# A minibinder for a probable zinc-binding protein from Chryseobacterium

The starting design was a 67-residue minibinder that rested two helices against a probable zinc-binding domain-containing protein from Chryseobacterium.

Target sequence: MRKQKEKYVKCPCCSIEKPRTEITVCLSILGKIIVKHYEMSASDAYEMLIDSNYIWACDDCLNRKKAIVAFPTFQNNELDSYLAYYDTDVTCRTCGTKFTFTKEEKKLWYETLKFRMESMPVNCLPCRKQVRLLKAQNNTLSEILKKDAHEISIEELKTLVDIYTQWDKQEKATYYERLITKKLKSL

Starting binder: MSSYSFDLSDPEDRRKVLKFLADILEDLDDDGFDFIGVSDSELKEAKSRIAKFASELRVELTKESKQ

In silico complex, binder last:
Amino acid sequence: MRKQKEKYVKCPCCSIEKPRTEITVCLSILGKIIVKHYEMSASDAYEMLIDSNYIWACDDCLNRKKAIVAFPTFQNNELDSYLAYYDTDVTCRTCGTKFTFTKEEKKLWYETLKFRMESMPVNCLPCRKQVRLLKAQNNTLSEILKKDAHEISIEELKTLVDIYTQWDKQEKATYYERLITKKLKSL
Amino acid sequence: MSSYSFDLSDPEDRRKVLKFLADILEDLDDDGFDFIGVSDSELKEAKSRIAKFASELRVELTKESKQ
């Protein structure tokens, strides 16, 4: 209809306002989904895209490879799904540093690993590694410290010294260094 | 073309994917700090999928290193 106002929606990938005629790839994907799984007409795809939480990219972003096409049939979602993947910046919850969740990582995450679209990495890799290290060190300390002091081997005492030194707990590190010396003298 | 996509026919990209999967697997063993609303059964399924996919990629890398 000549008098109907053309609707524009912001592409979440490039932030540019796009008419429906520039969202053809993702609307085609969504049309197949809604016909098969919701018993709707493919012509309803545009209104469903606007009114729902599908993640999409405009045709220009797909053509320029700023986004890549998603395959919702490989995803594990109950409601909405990814129709495209594009890079997003994430602020690490621990250190505040920005890191990128890339479109390639997202494809693996949602299509191969089948994580739901509500999931995402929330800490940068260095912070994730630090948390894993601290947890492993705490578990090691707990297992060693369950023993009576005379039952702790020299190798286990060296492990305690290393951990407490890394934690900048010099008083405890020195204490266990002295126990190593004492144990060596008792041989 | 910008080279941010993984090309699984490229051995270097397979190594990057394996590193990514290993880091995720270690995170999943660390009490779910990266996920919202993920059940224990979903975590077990994810670990199984990571192990299976990583095994397949390692087999492909081994084949390519042989004469």
């Amino acid at each position: 209809m000549r008098k109907q106002k053309e609707k524009y929606v912001k592409c979440p990938c490039c932030s540019i306002e796009k008419p429906r005629t520039e969202i053809t790839v993702c609307l085609s994907i969504l049309g197949k989904i809604i016909v098969k799984h919701y018993e709707m007409s493919a012509s309803d795809a545009y209104e469903m895209l606007i009114d729902s939480n599908y993640i999409w990219a405009c045709d220009d972003c797909l053509n320029r490879k700023k986004a890549i096409v998603a395959f919702p049939t490989f995803q594990n979602n109950e409601l909405d799904s990814y129709l495209a993947y594009y890079d997003t910046d994430v602020t690490c919850r621990t250190c505040g540093t920005k890191f990128t969740f890339t479109k390639e990582e997202k494809k693996l995450w949602y299509e191969t690993l089948k994580f739901r679209m509500e999931s995402m990495p929330v800490n940068c890799l260095p912070c994730r590694k630090q948390v894993r290290l601290l947890k492993a060190q705490n578990n090691t300390l707990s297992e060693i410290l369950k023993k009576d002091a005379h039952e702790i081997s020299i190798e286990e005492l060296k492990t305690l010294v290393d951990i407490y030194t890394q934690w900048d707990k010099q008083e405890k590190a020195t204490y266990y260094e002295r126990l190593i010396t004492k144990k060596l003298k008792s041989l | 073309m910008s080279s941010y996509s993984f090309d699984l026919s490229d051995p270097e990209d397979r190594r990057k994917v394996l590193k990514f999967l290993a880091d995720i697997l270690e995170d999943l063993d660390d009490d779910g700090f990266d996920f919202i609303g993920v059940s224990d059964s979903e975590l077990k399924e994810a670990k199984s999928r990571i192990a299976k996919f990583a095994s397949e990629l390692r087999v492909e890398l081994t084949k390519e290193s042989k004469q």

The binder's V17, F20, L21, I24, I50 and F53 covered a hydrophobic patch formed by target L108, W109, T112 and L113. Around this patch, binder D23, E26 and D27 paired with target R132, D27 also reached target R128, and binder E42 paired with target R116. The N-terminal segment and the loop between the helices added further contacts.

All structures were computed rather than measured, and each effect came from comparing predicted interfaces. Every variant was judged against the parent sequence, the best design up to that point.

## The first helix and the connecting loop

Swapping in D27N gave a weaker predicted binder. The aspartate had formed salt bridges with target R128 and R132, and the variant could not be placed confidently. Asparagine has a similar shape but no charge, so the charge probably mattered.

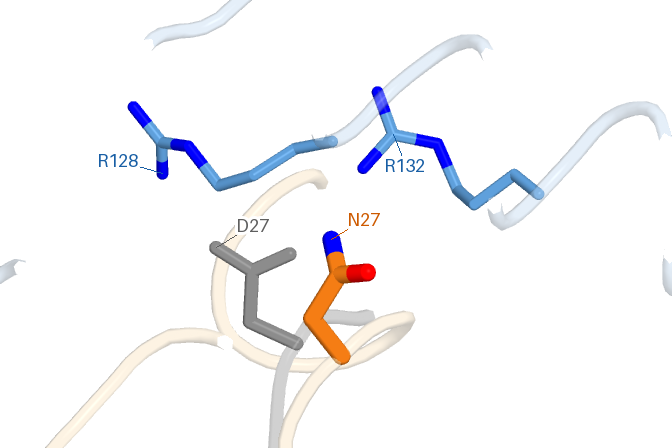
Binder D27N beside target R128 and R132, with the old side chain gray, the new one orange and target residues blue. Here and below, any dashes link polar atoms that lie close in one sampled model; the text counts only contacts that most of the models share.

With the parent sequence as the baseline, D34V left predicted affinity about level. The aspartate had only grazed target residues 120–123 and R128. Valine lay against R128 and made a backbone hydrogen bond with target V122, but binder E26 lost its salt bridge to target R132. These changes may have cancelled, and the swap was not kept.

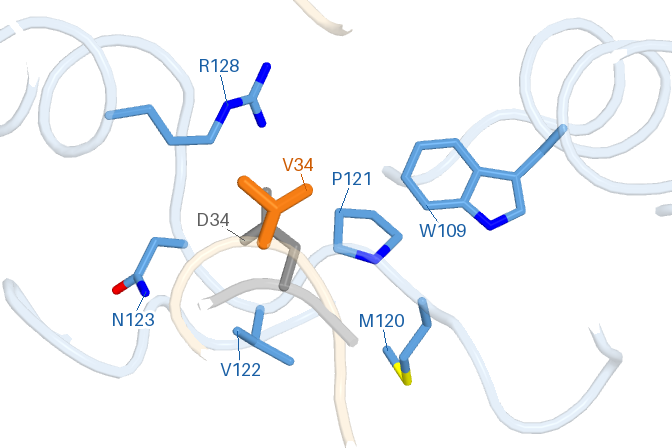
D34V with target W109, M120, P121, V122, N123 and R128.

The F20I variant was expected to bind less avidly than the parent sequence. Phenylalanine had rested on target E105 and L108, whereas isoleucine yielded no reliable pose. A smaller, branched side chain probably could not replace the ring's broad surface.

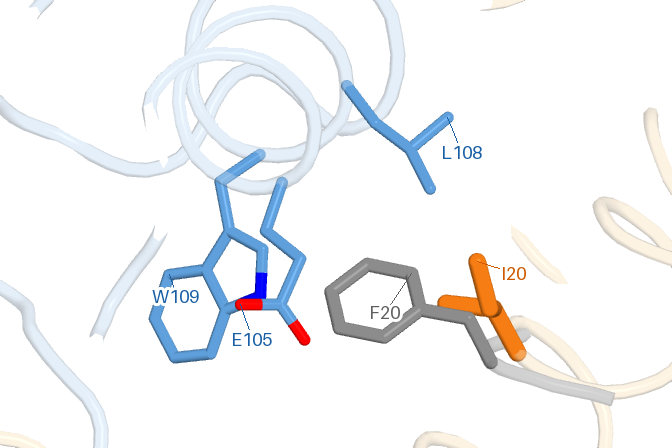
F20I with target E105, L108 and W109.

## The second helix and the hydrophobic patch

The swap F53Y brought essentially no change in predicted binding and was set aside. Both rings lay against target L108 and T112, suggesting that the added hydroxyl was tolerated but contributed little.

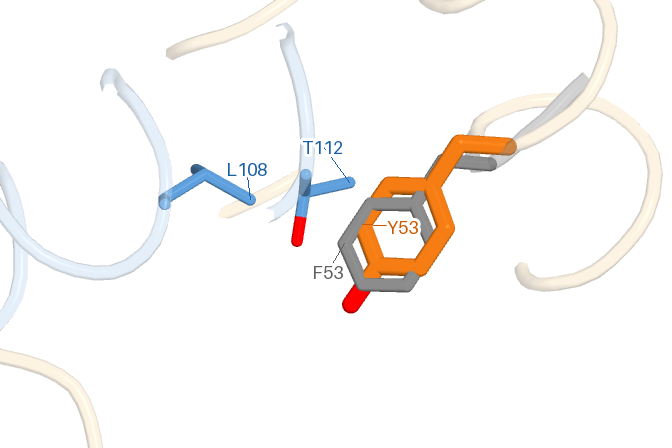
F53Y with target L108 and T112.

For E42R, the computed verdict was destabilizing. Glutamate had paired with target R116, while arginine found no lasting partner, as might be expected of like charges. Elsewhere, binder V38 gained contact with target F115, but binder D23 lost a backbone hydrogen bond to target R132.

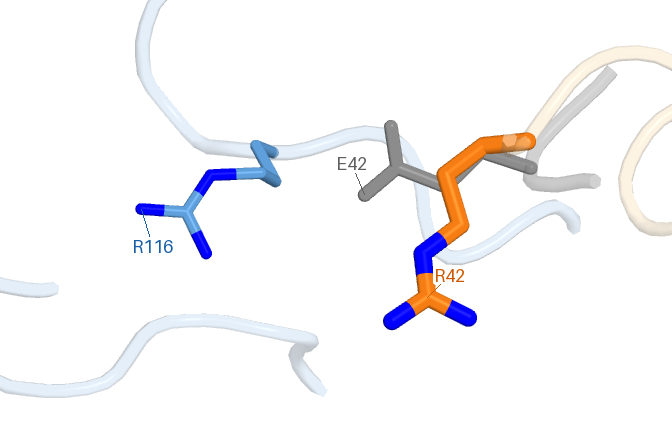
E42R beside target R116.

With I24T swapped in, the binder ended up weaker in the prediction. Isoleucine had contacted target W109 and L113, and the variant's pose was uncertain. Threonine's hydroxyl was probably a poor match for this nonpolar surface.

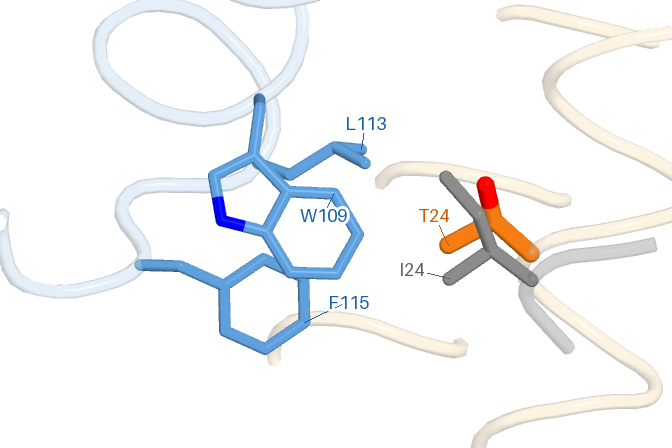
I24T with target W109, L113 and F115.

Relative to the parent sequence, V17H lowered predicted affinity sharply. Valine had sat against target L108, and no dependable pose emerged with histidine. The larger, more polar ring may have disrupted packing there.

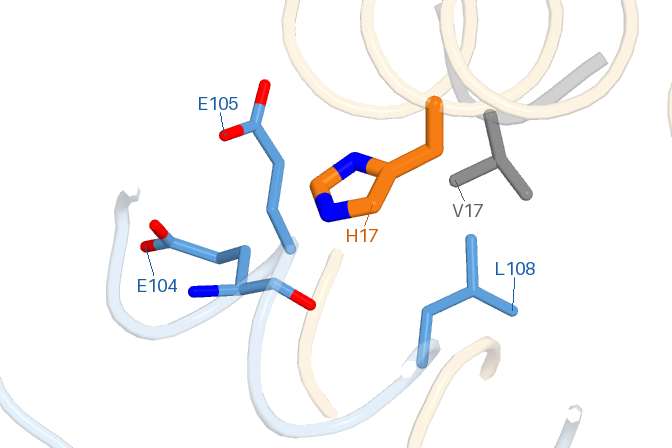
V17H with target E104, E105 and L108.

## The N-terminal segment and the first helix

The S5R variant was predicted to bind more avidly and became the parent sequence. Serine had simply touched target E104. Arginine formed salt bridges with target D87 and E104 and lay against T102, while binder V38 gained contact with target F115. Reaching the acidic residues apparently outweighed the nearby positive charge of target K103.

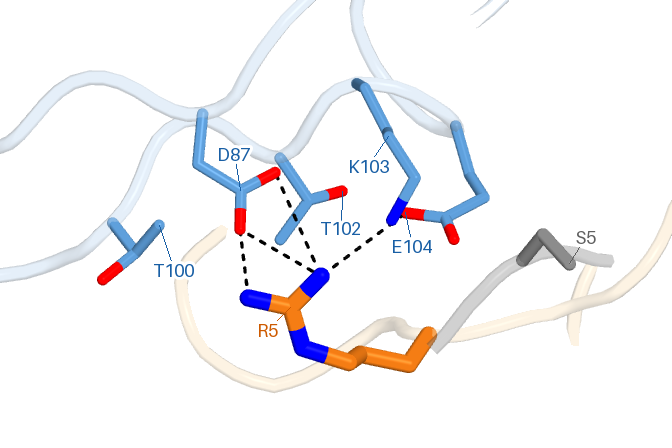
S5R with target D87, T100, T102, K103 and E104, the old binder laid onto the new pose.

The change A22E made little difference to modelled binding and was not retained. Neither residue held a steady contact with the target. Binder F20 gained target W109 and binder I50 gained target F115, while binder I24 lost target L113, with no evident net benefit.

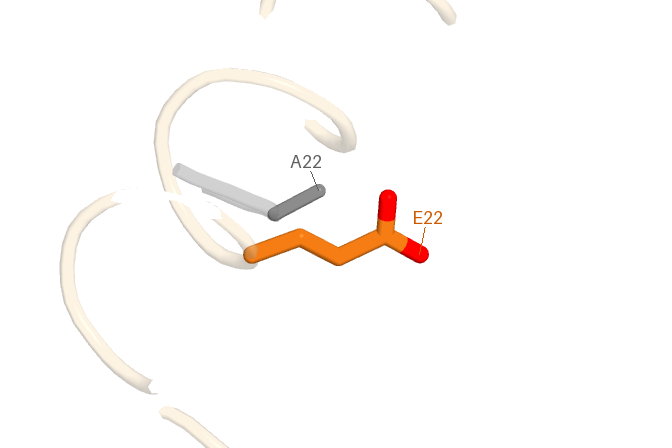
A22E, with no target residue close enough to be drawn.

## The connecting loop and its flanking helices

The pair I24V+D34I was computed to stabilize binding, and both swaps entered the parent sequence. Valine kept isoleucine's contact with target W109 but gave up L113. Unlike the similarly sized threonine, it left position 24 nonpolar.

In the outgoing parent sequence, D34 had made a backbone hydrogen bond with target V122 and a salt bridge with target R128, and had touched N123. Isoleucine instead settled against target W109 and M120. Binder F20 also gained W109, and binder F35 gained target S119. Added hydrophobic packing was a plausible cause, but neither swap could be credited alone.

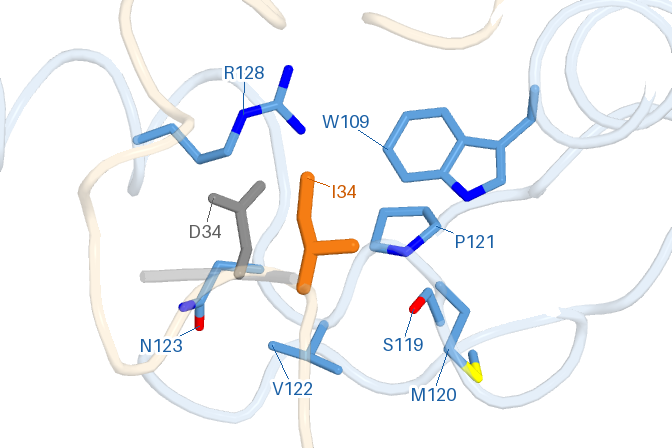
D34I with target W109, S119, M120, P121, V122, N123 and R128.

Swapping in E26F+R49F produced a far weaker predicted binder, with no trustworthy pose. Glutamate had lain against target R132. Arginine had contacted target L113 and K114 and hydrogen-bonded to the L113 backbone, which a phenylalanine side chain cannot do. This variant could not separate the two effects.

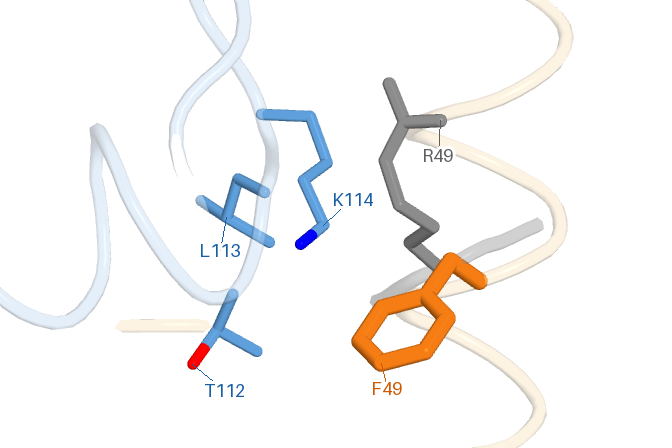
R49F with target T112, L113 and K114.

Against the same baseline, I36P raised predicted affinity greatly and was carried forward. Isoleucine had only brushed target R93, whereas proline nestled against target E118. Binder F33, I34 and F35 gained contacts with target P121, F115 and R93, respectively, although F20 lost target W109 and F35 lost target S119. Proline restricts the backbone and may have held the loop in a shape that suited the target.

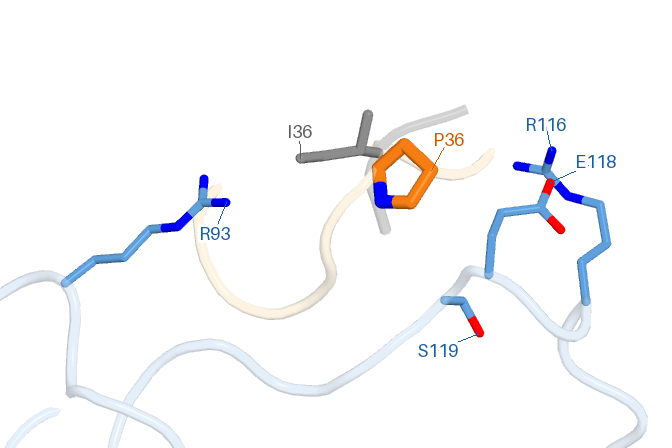
I36P with target R93, R116, E118 and S119.

The E26F variant was likely to bind far less avidly than this parent sequence. Phenylalanine still touched target R132, and binder D29 gained a backbone hydrogen bond to target K135, but binder F33 and F35 lost target P121 and R93. Removing an acid near the arginine may have hurt, though the contacts did not clearly explain so large a drop. E26F could therefore have accounted for the decline seen with E26F+R49F.

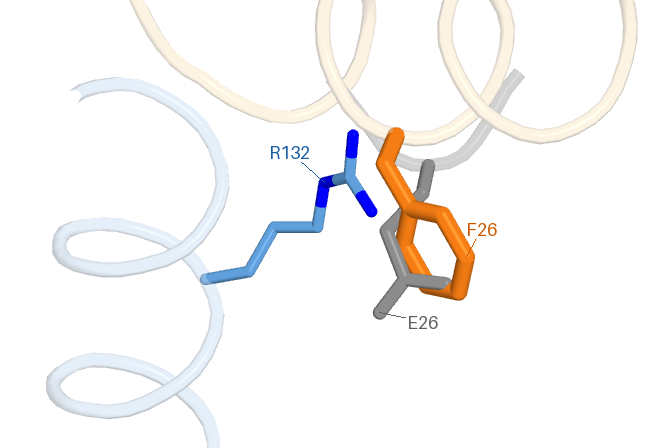
E26F beside target R132.

## Contacts around target E104 and E105

The swap R5G caused a steep decline in predicted binding. Glycine merely skimmed target I68 and E104, giving up arginine's salt bridges with D87 and E104 and its contact with T102. Binder S3 and Y4 also lost hydrogen bonds to target T100 and T102, although binder F20 regained target W109. As with the original serine, a small neutral residue seemed a poorer anchor than arginine.

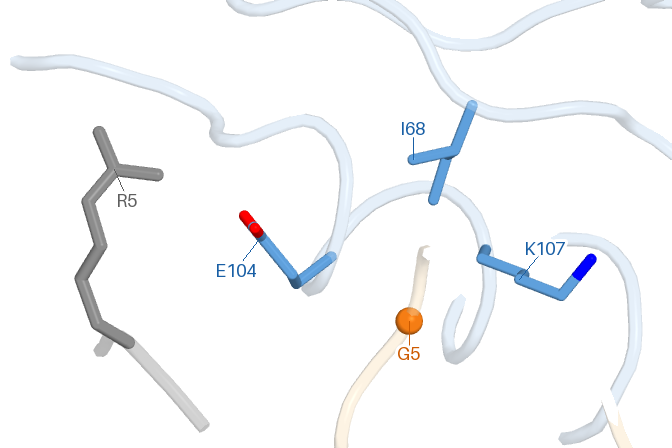
R5G with target I68, E104 and K107, the old binder laid onto the new pose.

For F20I+A22E, the prediction was strongly destabilizing, and the pose was unresolved. Alanine had held no steady target contact, while phenylalanine had covered target E105 and L108. The earlier single swaps pointed to F20I as the likelier cause, although they had been tested in different parent sequences.

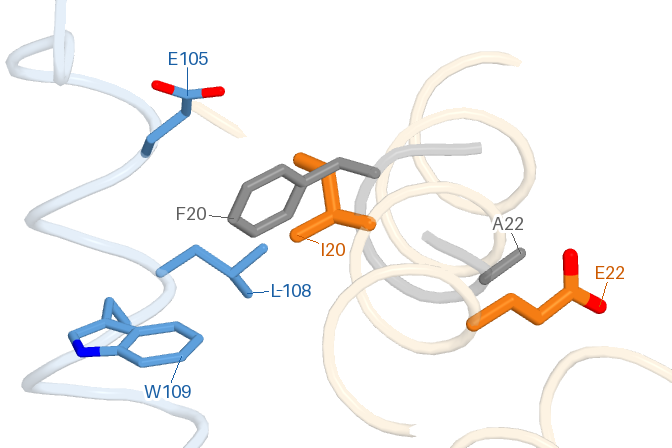
F20I+A22E with target E105, L108 and W109.

With Y4N+F33M swapped in, the binder was modelled as much weaker. Tyrosine had touched target E105 and L125 and made backbone hydrogen bonds to T102 and E105, whereas asparagine scarcely reached target E104. Binder S3 lost target T100, and binder R5 lost its salt bridge to target D87 and came near the like charge of target K65.

At position 33, phenylalanine had contacted target W109, P121 and R128 and made a backbone hydrogen bond with V122. Methionine kept R128 but shifted toward target N123 and V131, with a backbone hydrogen bond to N123. Losing either ring could have caused the decline.

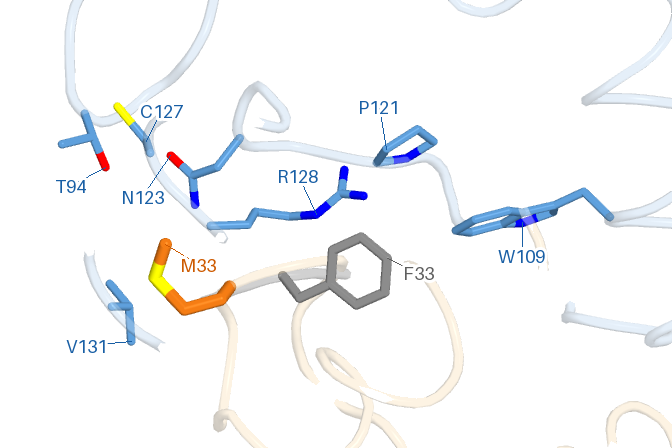
F33M with target T94, W109, P121, N123, C127, R128 and V131.

## The whole interface

The best design carried S5R+I24V+D34I+I36P. It had a confidently modelled interface and was predicted to bind far better than the starting design.

Final binder: MSSYRFDLSDPEDRRKVLKFLADVLEDLDDDGFIFPGVSDSELKEAKSRIAKFASELRVELTKESKQ

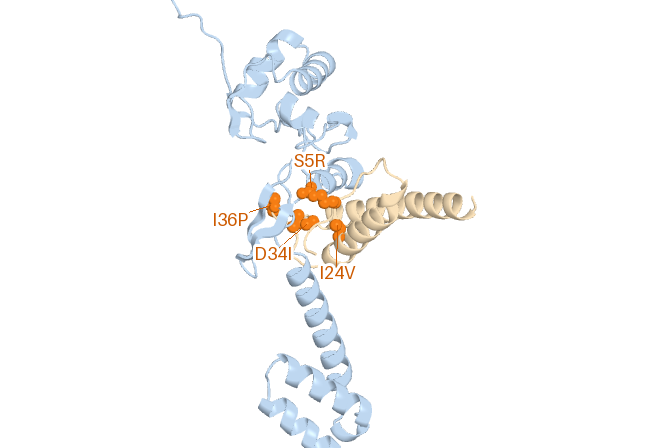
The final complex, with the target pale blue, the binder pale orange and side chains that differ from the start as orange spheres.

The predictions favored nonpolar cover over target L108, W109 and L113: valine at binder position 17, phenylalanine at 20, valine or isoleucine at 24, and phenylalanine or tyrosine at 53. Around that center they favored complementary charges, with arginine at binder position 5 facing target D87 and E104, aspartate at 27 facing target R128 and R132, and glutamates at 26 and 42 beside target R132 and R116.

In the connecting loop, the preferred design combined proline at 36 with hydrophobic residues at 33–35 and backbone hydrogen bonds to target M120 and V122. Support for Y4, F33, I34 and R49 was less direct, since each had been tested only alongside another swap. The predictions argued against polar residues at 17 or 24, a smaller branched residue at 20, glycine at 5, and removing or reversing the negative charges at 26, 27 and 42.